Substitutions in a minibinder against a YbjN domain-containing protein

The target is a YbjN domain-containing protein from Burkholderiales.

Target sequence: MTMEHTNSNLLTTLNAEQMADAIKAAGCAVTSIEHDGVVRLHSASHGIGFQVLWGNEASPGQYADLTLSCPLRVQGGDLPAGLLAEWHRSKRFARVAQHGDFVVLEMDVLVAGGVSATHLNINLQLWTQMMGQFFLFLRNFTPADASVAAPAAAPAVVEEETVPA

Starting binder: GRIEIFFSRSEVLDVEAQGVDGRLFISVELRDLDTGEVRAVHFVFYNVEFISVEKLADNEWRVRFEDNGEIWDIIIRAN

Predicted complex (target, then binder):
Amino acid sequence: MTMEHTNSNLLTTLNAEQMADAIKAAGCAVTSIEHDGVVRLHSASHGIGFQVLWGNEASPGQYADLTLSCPLRVQGGDLPAGLLAEWHRSKRFARVAQHGDFVVLEMDVLVAGGVSATHLNINLQLWTQMMGQFFLFLRNFTPADASVAAPAAAPAVVEEETVPA
Amino acid sequence: GRIEIFFSRSEVLDVEAQGVDGRLFISVELRDLDTGEVRAVHFVFYNVEFISVEKLADNEWRVRFEDNGEIWDIIIRAN
Repeated sequence: MTMEHTNSNLLTTLNAEQMADAIKAAGCAVTSIEHDGVVRLHSASHGIGFQVLWGNEASPGQYADLTLSCPLRVQGGDLPAGLLAEWHRSKRFARVAQHGDFVVLEMDVLVAGGVSATHLNINLQLWTQMMGQFFLFLRNFTPADASVAAPAAAPAVVEEETVPA
Repeated sequence: GRIEIFFSRSEVLDVEAQGVDGRLFISVELRDLDTGEVRAVHFVFYNVEFISVEKLADNEWRVRFEDNGEIWDIIIRAN
């Protein structure tokens, strides 16, 4: 007989219902989108949307990990130079990358090996805090910060063999 | 293949889509019919190739992509 005591409060996988319940428990509304039995979850924090990207599937509809993803469209084209580097220099937990016109904040949540429901709630609260930090960071980033991200890489100086060491 | 996304109590103002880095990004601009507030909802699909985005009717849009040789349509609707 399996020792249910060690597993009574541990999550080793998540399904869509469990994740939706966890998102609601963290204080966020959730919207479901269904396709061929796959449920995609969308939510919002700070008035900005995010979604659950399912990761490794341990069995049908049961996932060992997932990625929380907040894609934002960059109006006017390019991000200020150095913005991504500054985020990663100064922030933890969540990664930021640019994909075309989108800048995307992402954070992985791993439950393989077993986690408590409290752990999952803490990760969701951390995620919403990282979204808030990301939104504020985007609004406040300045060109002076961008120019520091790449200390003067020597511009292409006309190099001849006669240049002294 | 076919995916249907429905937004209740909403008006679809615009849908844009972009394929980049093996990802399909979709941006749906909505007006909440109860409050009048405008917002954007974003979707991302991994490992697909974007084909087209097309308005079919008021509050009905299609985003088409290819996944491993198969054509998929995302139908975005609202009322």

All complexes here are modeled and all binding outcomes predicted, not measured.

Round 1. H42K replaces a histidine on binder strand 4 that rests against target P71 and F102 and hydrogen-bonds to the P71 backbone. In our computational screen, it is predicted to weaken binding, so the starting binder remains the parent sequence. The variant cannot be placed reliably on the target. A long, charged lysine may be a poor fit for this backbone contact.

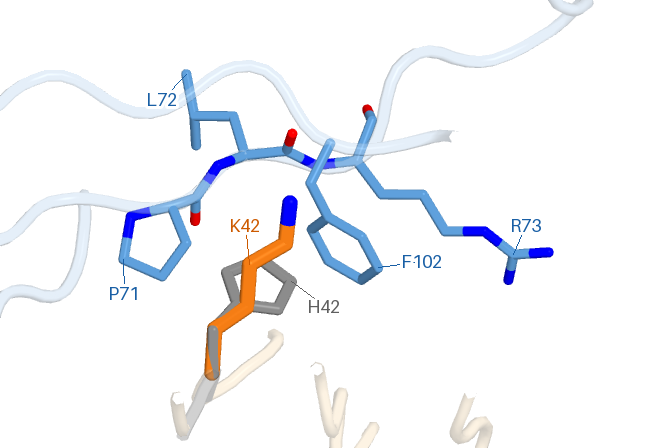
H42K overlaid on the parent pose near target P71, L72, R73 and F102, with the old side chain gray, the new one orange and target residues blue. The close-ups each come from a single predicted structure, whose polar contacts are dashed; the text counts only contacts that most of the models share.

Round 2. Binder W72, on strand 7, lies against target H35. If W72H is made, binding is predicted to be comparable, and the parent keeps W72. The histidine still touches H35 and adds a hydrogen bond to it, while the binder shifts position. The polar contact may offset the smaller ring surface.

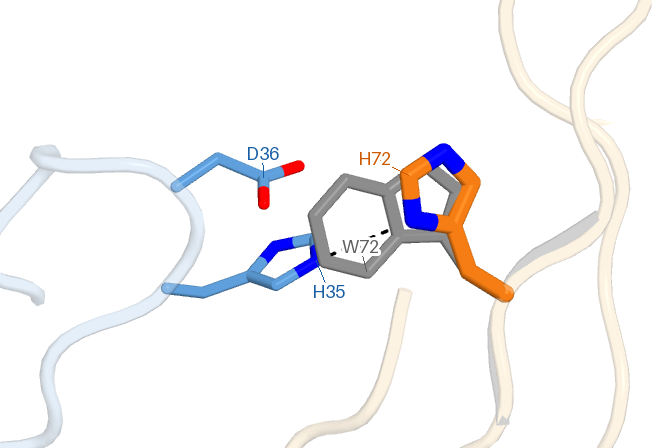
W72H beside target H35 and D36, with the old binder overlaid on the new pose.

Round 3. D21T changes a binder loop residue that hydrogen-bonds to target H99. Carrying it, the binder is predicted to bind less well than the parent, so D21 stays. No dependable binding geometry emerges, but a neutral, branched threonine might lose the bond or disturb the loop.

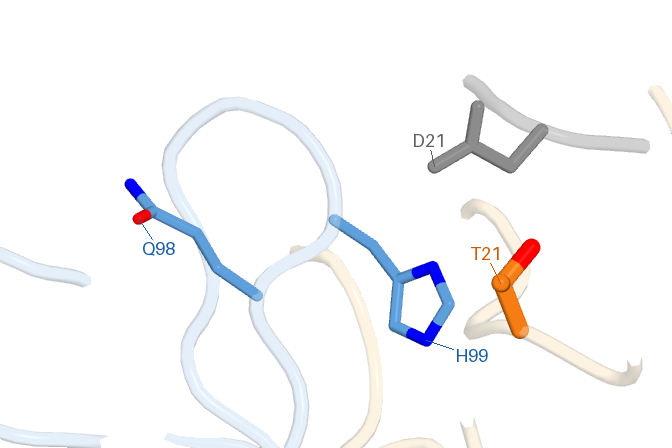
D21T overlaid on the parent pose near target Q98 and H99.

Round 4. F45W enlarges a ring on binder strand 4 that leans on target R40. Scoring it suggests much better predicted binding, and this variant becomes the parent sequence. W45 keeps the R40 contact and hydrogen-bonds to target H35, while binder H42 gains contact with target R73. The indole probably helps by offering arginine a broader face and supplying an NH that phenylalanine lacks.

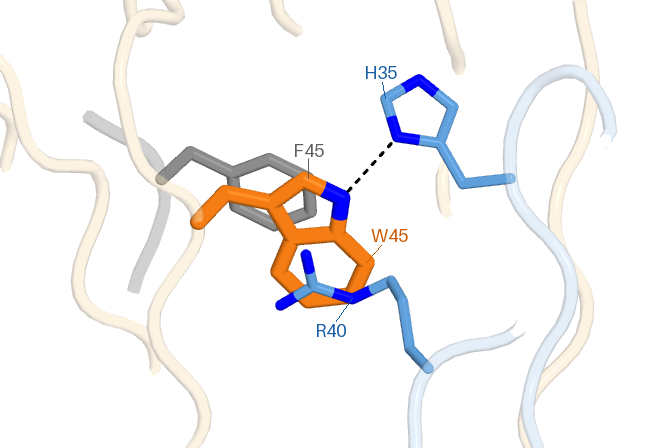
F45W with target H35 and R40.

Round 5. V20L lengthens a side chain on binder strand 2 that sits against target H99 and G100. Judged against the parent, it confers greatly diminished predicted binding and is dropped. The model gives no trustworthy placement. Since glycine has no side chain, V20 lies against the target backbone, where leucine may simply lack room.

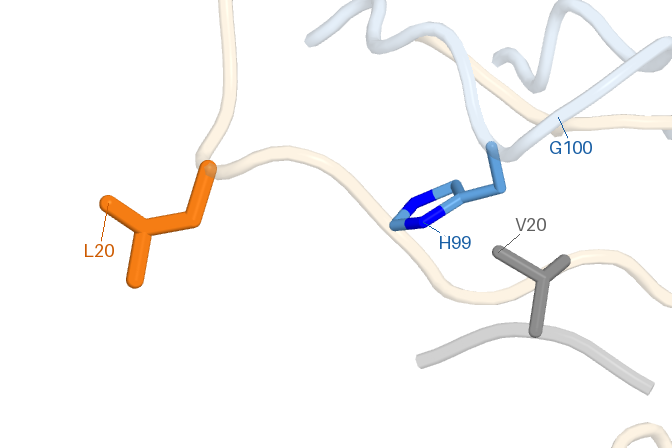
V20L overlaid on the parent pose at target H99 and G100.

Round 6. H42N replaces the binder histidine that now touches target P71, L72, R73 and F102 and hydrogen-bonds to the R73 backbone. The screen predicts stronger binding, so N42 joins W45 in the parent sequence. Asparagine bonds to the P71 backbone instead and confines its packing to P71 and F102. A compact amide seems to suit this backbone edge, even though it covers less of the target.

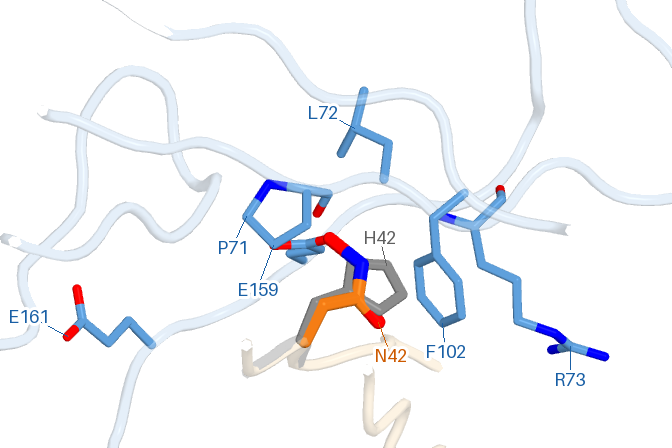
H42N among target P71, L72, R73 and F102.

Round 7. V20S and F43L come together. Binder V20 contacts target H99 and G100, and F43, on strand 4, contacts the target's own H42. With both made, binding is expected to be far poorer, and neither is kept. S20 hydrogen-bonds to H99 but leaves G100, while L43 only grazes target H42, Q51 and P71. Despite some new contacts elsewhere, the hydrogen bonds from binder D21 to target H99 and binder W45 to target H35 disappear. Looser packing at either position could be responsible.

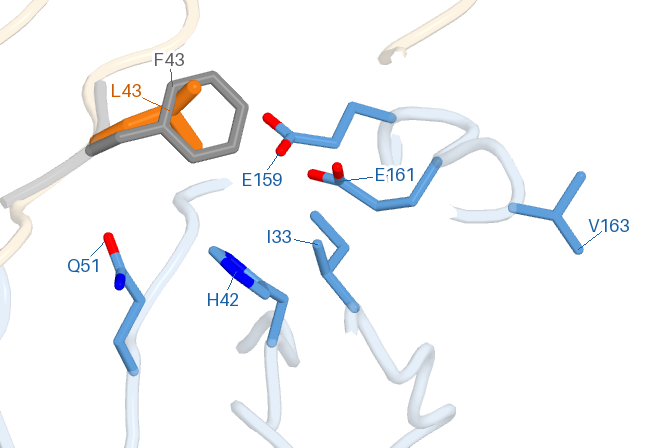
F43L near target I33, H42 and Q51.

Round 8. F43Y adds a hydroxyl to the binder ring resting on target H42. Carrying it, the binder is about unchanged in predicted binding, so the parent stands. Y43 holds that contact and also reaches target I33. The site appears to tolerate the hydroxyl, though the added contact brings no clear benefit.

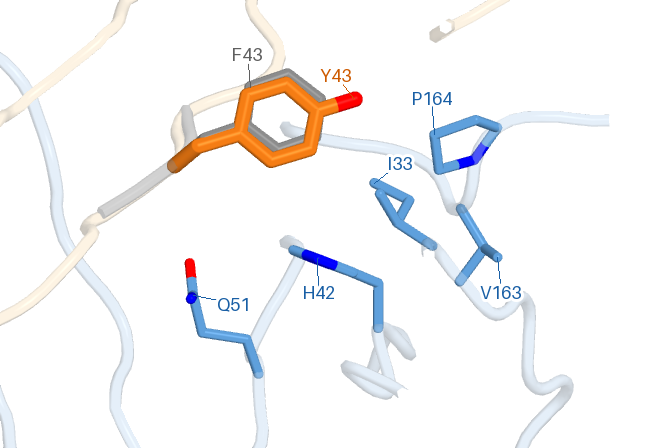
F43Y near target I33, H42 and Q51.

Round 9. R23E reverses the charge of a residue on binder strand 3 that lies along target H99. Scoring points to much poorer predicted binding, and R23 stays. E23 hydrogen-bonds to H99, but the binder moves and its D21 loses the bond to that histidine. Another carboxylate is plausibly unwelcome near binder D21 and target E106, with which R23 forms a salt bridge in the starting complex.

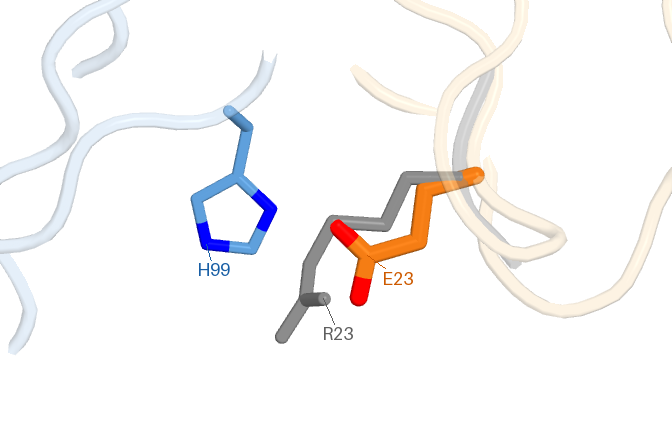
R23E beside target H99.

Round 10. N42F replaces the binder amide that bonds to the target P71 backbone and touches P71 and F102. Against the parent, it confers sharply reduced predicted binding and is discarded. F42 spreads across target P71, L72, R73 and F102, but its ring cannot make the hydrogen bond, and binder S27 loses contact with F102. Extra hydrophobic surface apparently cannot replace a well-placed polar group here.

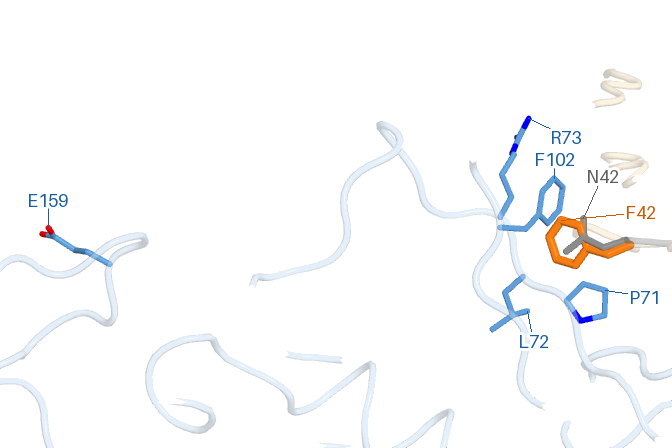
N42F among target P71, L72, R73 and F102.

Round 11. E16D is paired with F25Y. Binder E16, on strand 2, only brushes target R73, while F25, on strand 3, nestles among target P71, H99, F102 and V104. In the screen, the pair is predicted to weaken binding and is not carried forward. D16 forms a salt bridge with R73 but sits near the like charge of target D101. Y25 keeps the ring contacts and hydrogen-bonds to H99. The binder shifts, and among other rearrangements its V20 leaves target G100 and its D21 loses the H99 bond. Charge repulsion or competition for H99 could explain the result, but neither substitution is tested alone.

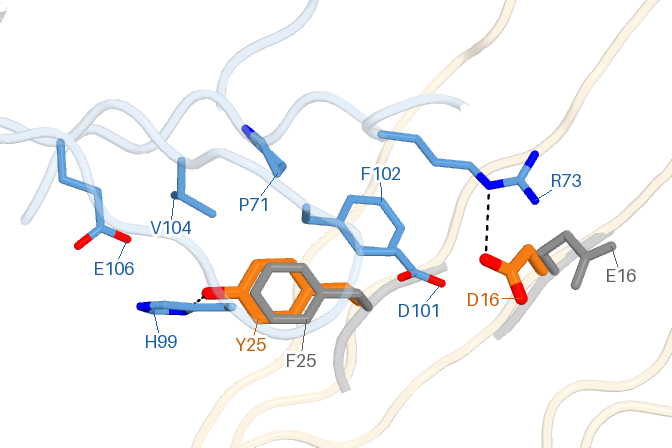
F25Y and E16D with target P71, R73, H99, D101, F102 and V104.

Round 12. F43Y and Y46E both fall on binder strand 4. F43 touches target H42, while Y46 rests on target L53 and hydrogen-bonds to target E106. If both are made, binding is predicted to be better, and both enter the parent sequence. Y43 again adds target I33. E46 stays on L53 without the E106 bond, and binder R23 trades its packing on target H99 for a salt bridge to E106. Because F43Y alone makes little difference to the same parent, the gain probably depends on Y46E, alone or in combination. The salt bridge may contribute, though it also forms in rounds 7 and 11 without rescuing those variants.

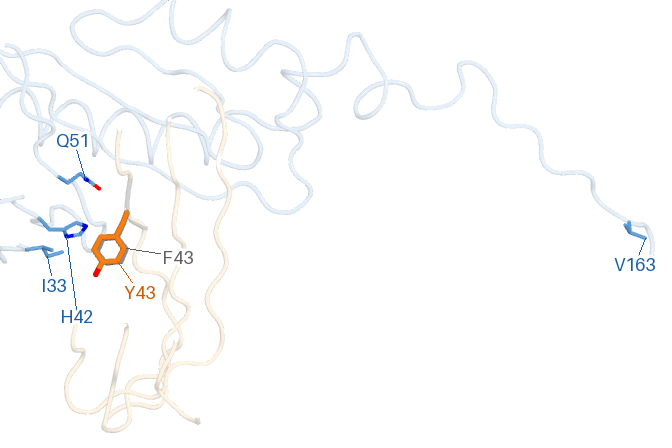
F43Y with target I33, H42 and Q51.

Round 13. E16N removes the charge from a binder residue that now rests against target R73. With it, the binder is essentially unchanged in predicted binding, so E16 remains. N16 touches R73 and hydrogen-bonds to it, which suggests that a negative charge is dispensable here.

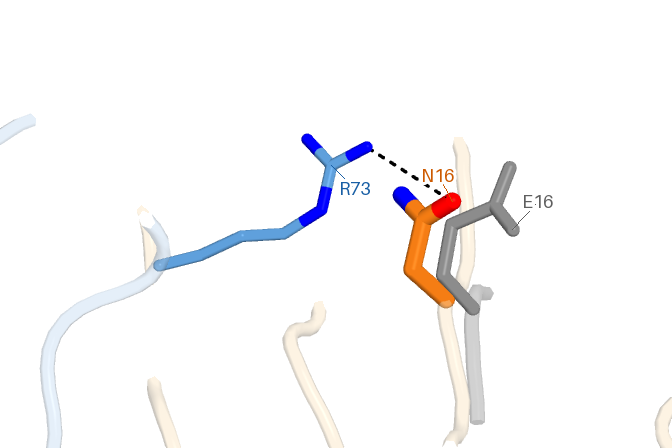
E16N beside target R73.

Round 14. Q18E alters a residue on binder strand 2 that touches target D101 and hydrogen-bonds to its backbone. Scoring suggests about the same predicted binding, and Q18 is retained. E18 keeps the backbone bond and lies against target G100, with its charge close to that of D101. The preserved bond may matter more than the nearby repulsion.

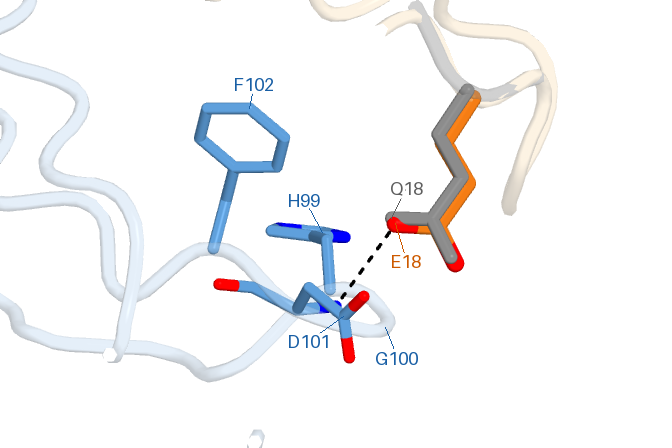
Q18E with target H99, G100, D101 and F102.

Round 15. R23N is combined with W45H. Binder R23 forms the salt bridge to target E106, and W45 now lies against target H35 and R40. Judged against the parent, the pair confers far weaker predicted binding and is rejected. N23 makes no lasting target contact, and H45 keeps only R40. The binder shifts, losing the packing of its Y43 on target I33 and the hydrogen bonds from its D21 and D67 to target H99 and H35, respectively. Both smaller side chains probably fall short of former partners, but their effects cannot be separated.

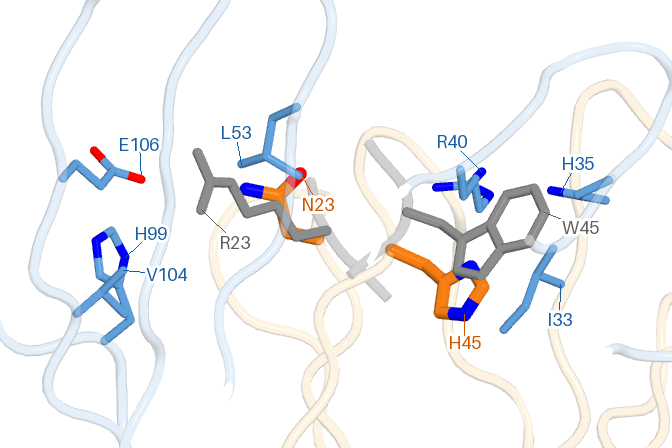
W45H and R23N with target I33, H35, R40, H99 and E106.

The best design overall comes from round 12. It carries H42N, F43Y, F45W and Y46E, has a confidently modeled interface, and is predicted to bind far better than the starting binder.

Final binder: GRIEIFFSRSEVLDVEAQGVDGRLFISVELRDLDTGEVRAVNYVWENVEFISVEKLADNEWRVRFEDNGEIWDIIIRAN

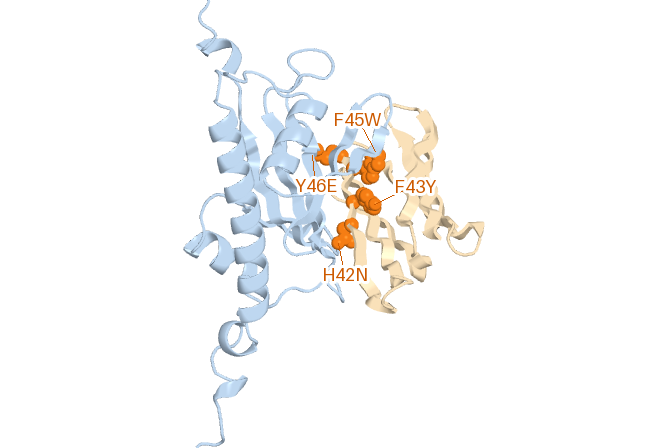
The final complex, with the target pale blue, the binder pale orange and side chains that differ from the start shown as orange spheres.

Against this target, the predictions favor a binder whose strand 4 lies along the target's strands, with V44 making backbone hydrogen bonds to target R40 and Q51. On that strand, they favor a compact amide at position 42 for the target P71 backbone and tryptophan at 45 against target H35 and R40. Either phenylalanine or tyrosine serves at 43 against target H42, and glutamate at 46 is favored alongside Y43.

Around target H99, the models favor keeping the binder's small V20, the hydrogen-bonding D21, the F25 ring in its largely hydrophobic patch, and a long, positive R23 within reach of target E106. Binder positions 16, 18 and 72 tolerate the single polar substitutions tried.

The predictions argue against lysine or phenylalanine at binder position 42, leucine at 20, threonine at 21 and glutamate at 23. They also disfavor V20S with F43L, E16D with F25Y, and R23N with W45H. Several of these variants gain local contacts while losing the bond from binder D21 to target H99, so check the whole modeled interface before counting a new contact as a gain.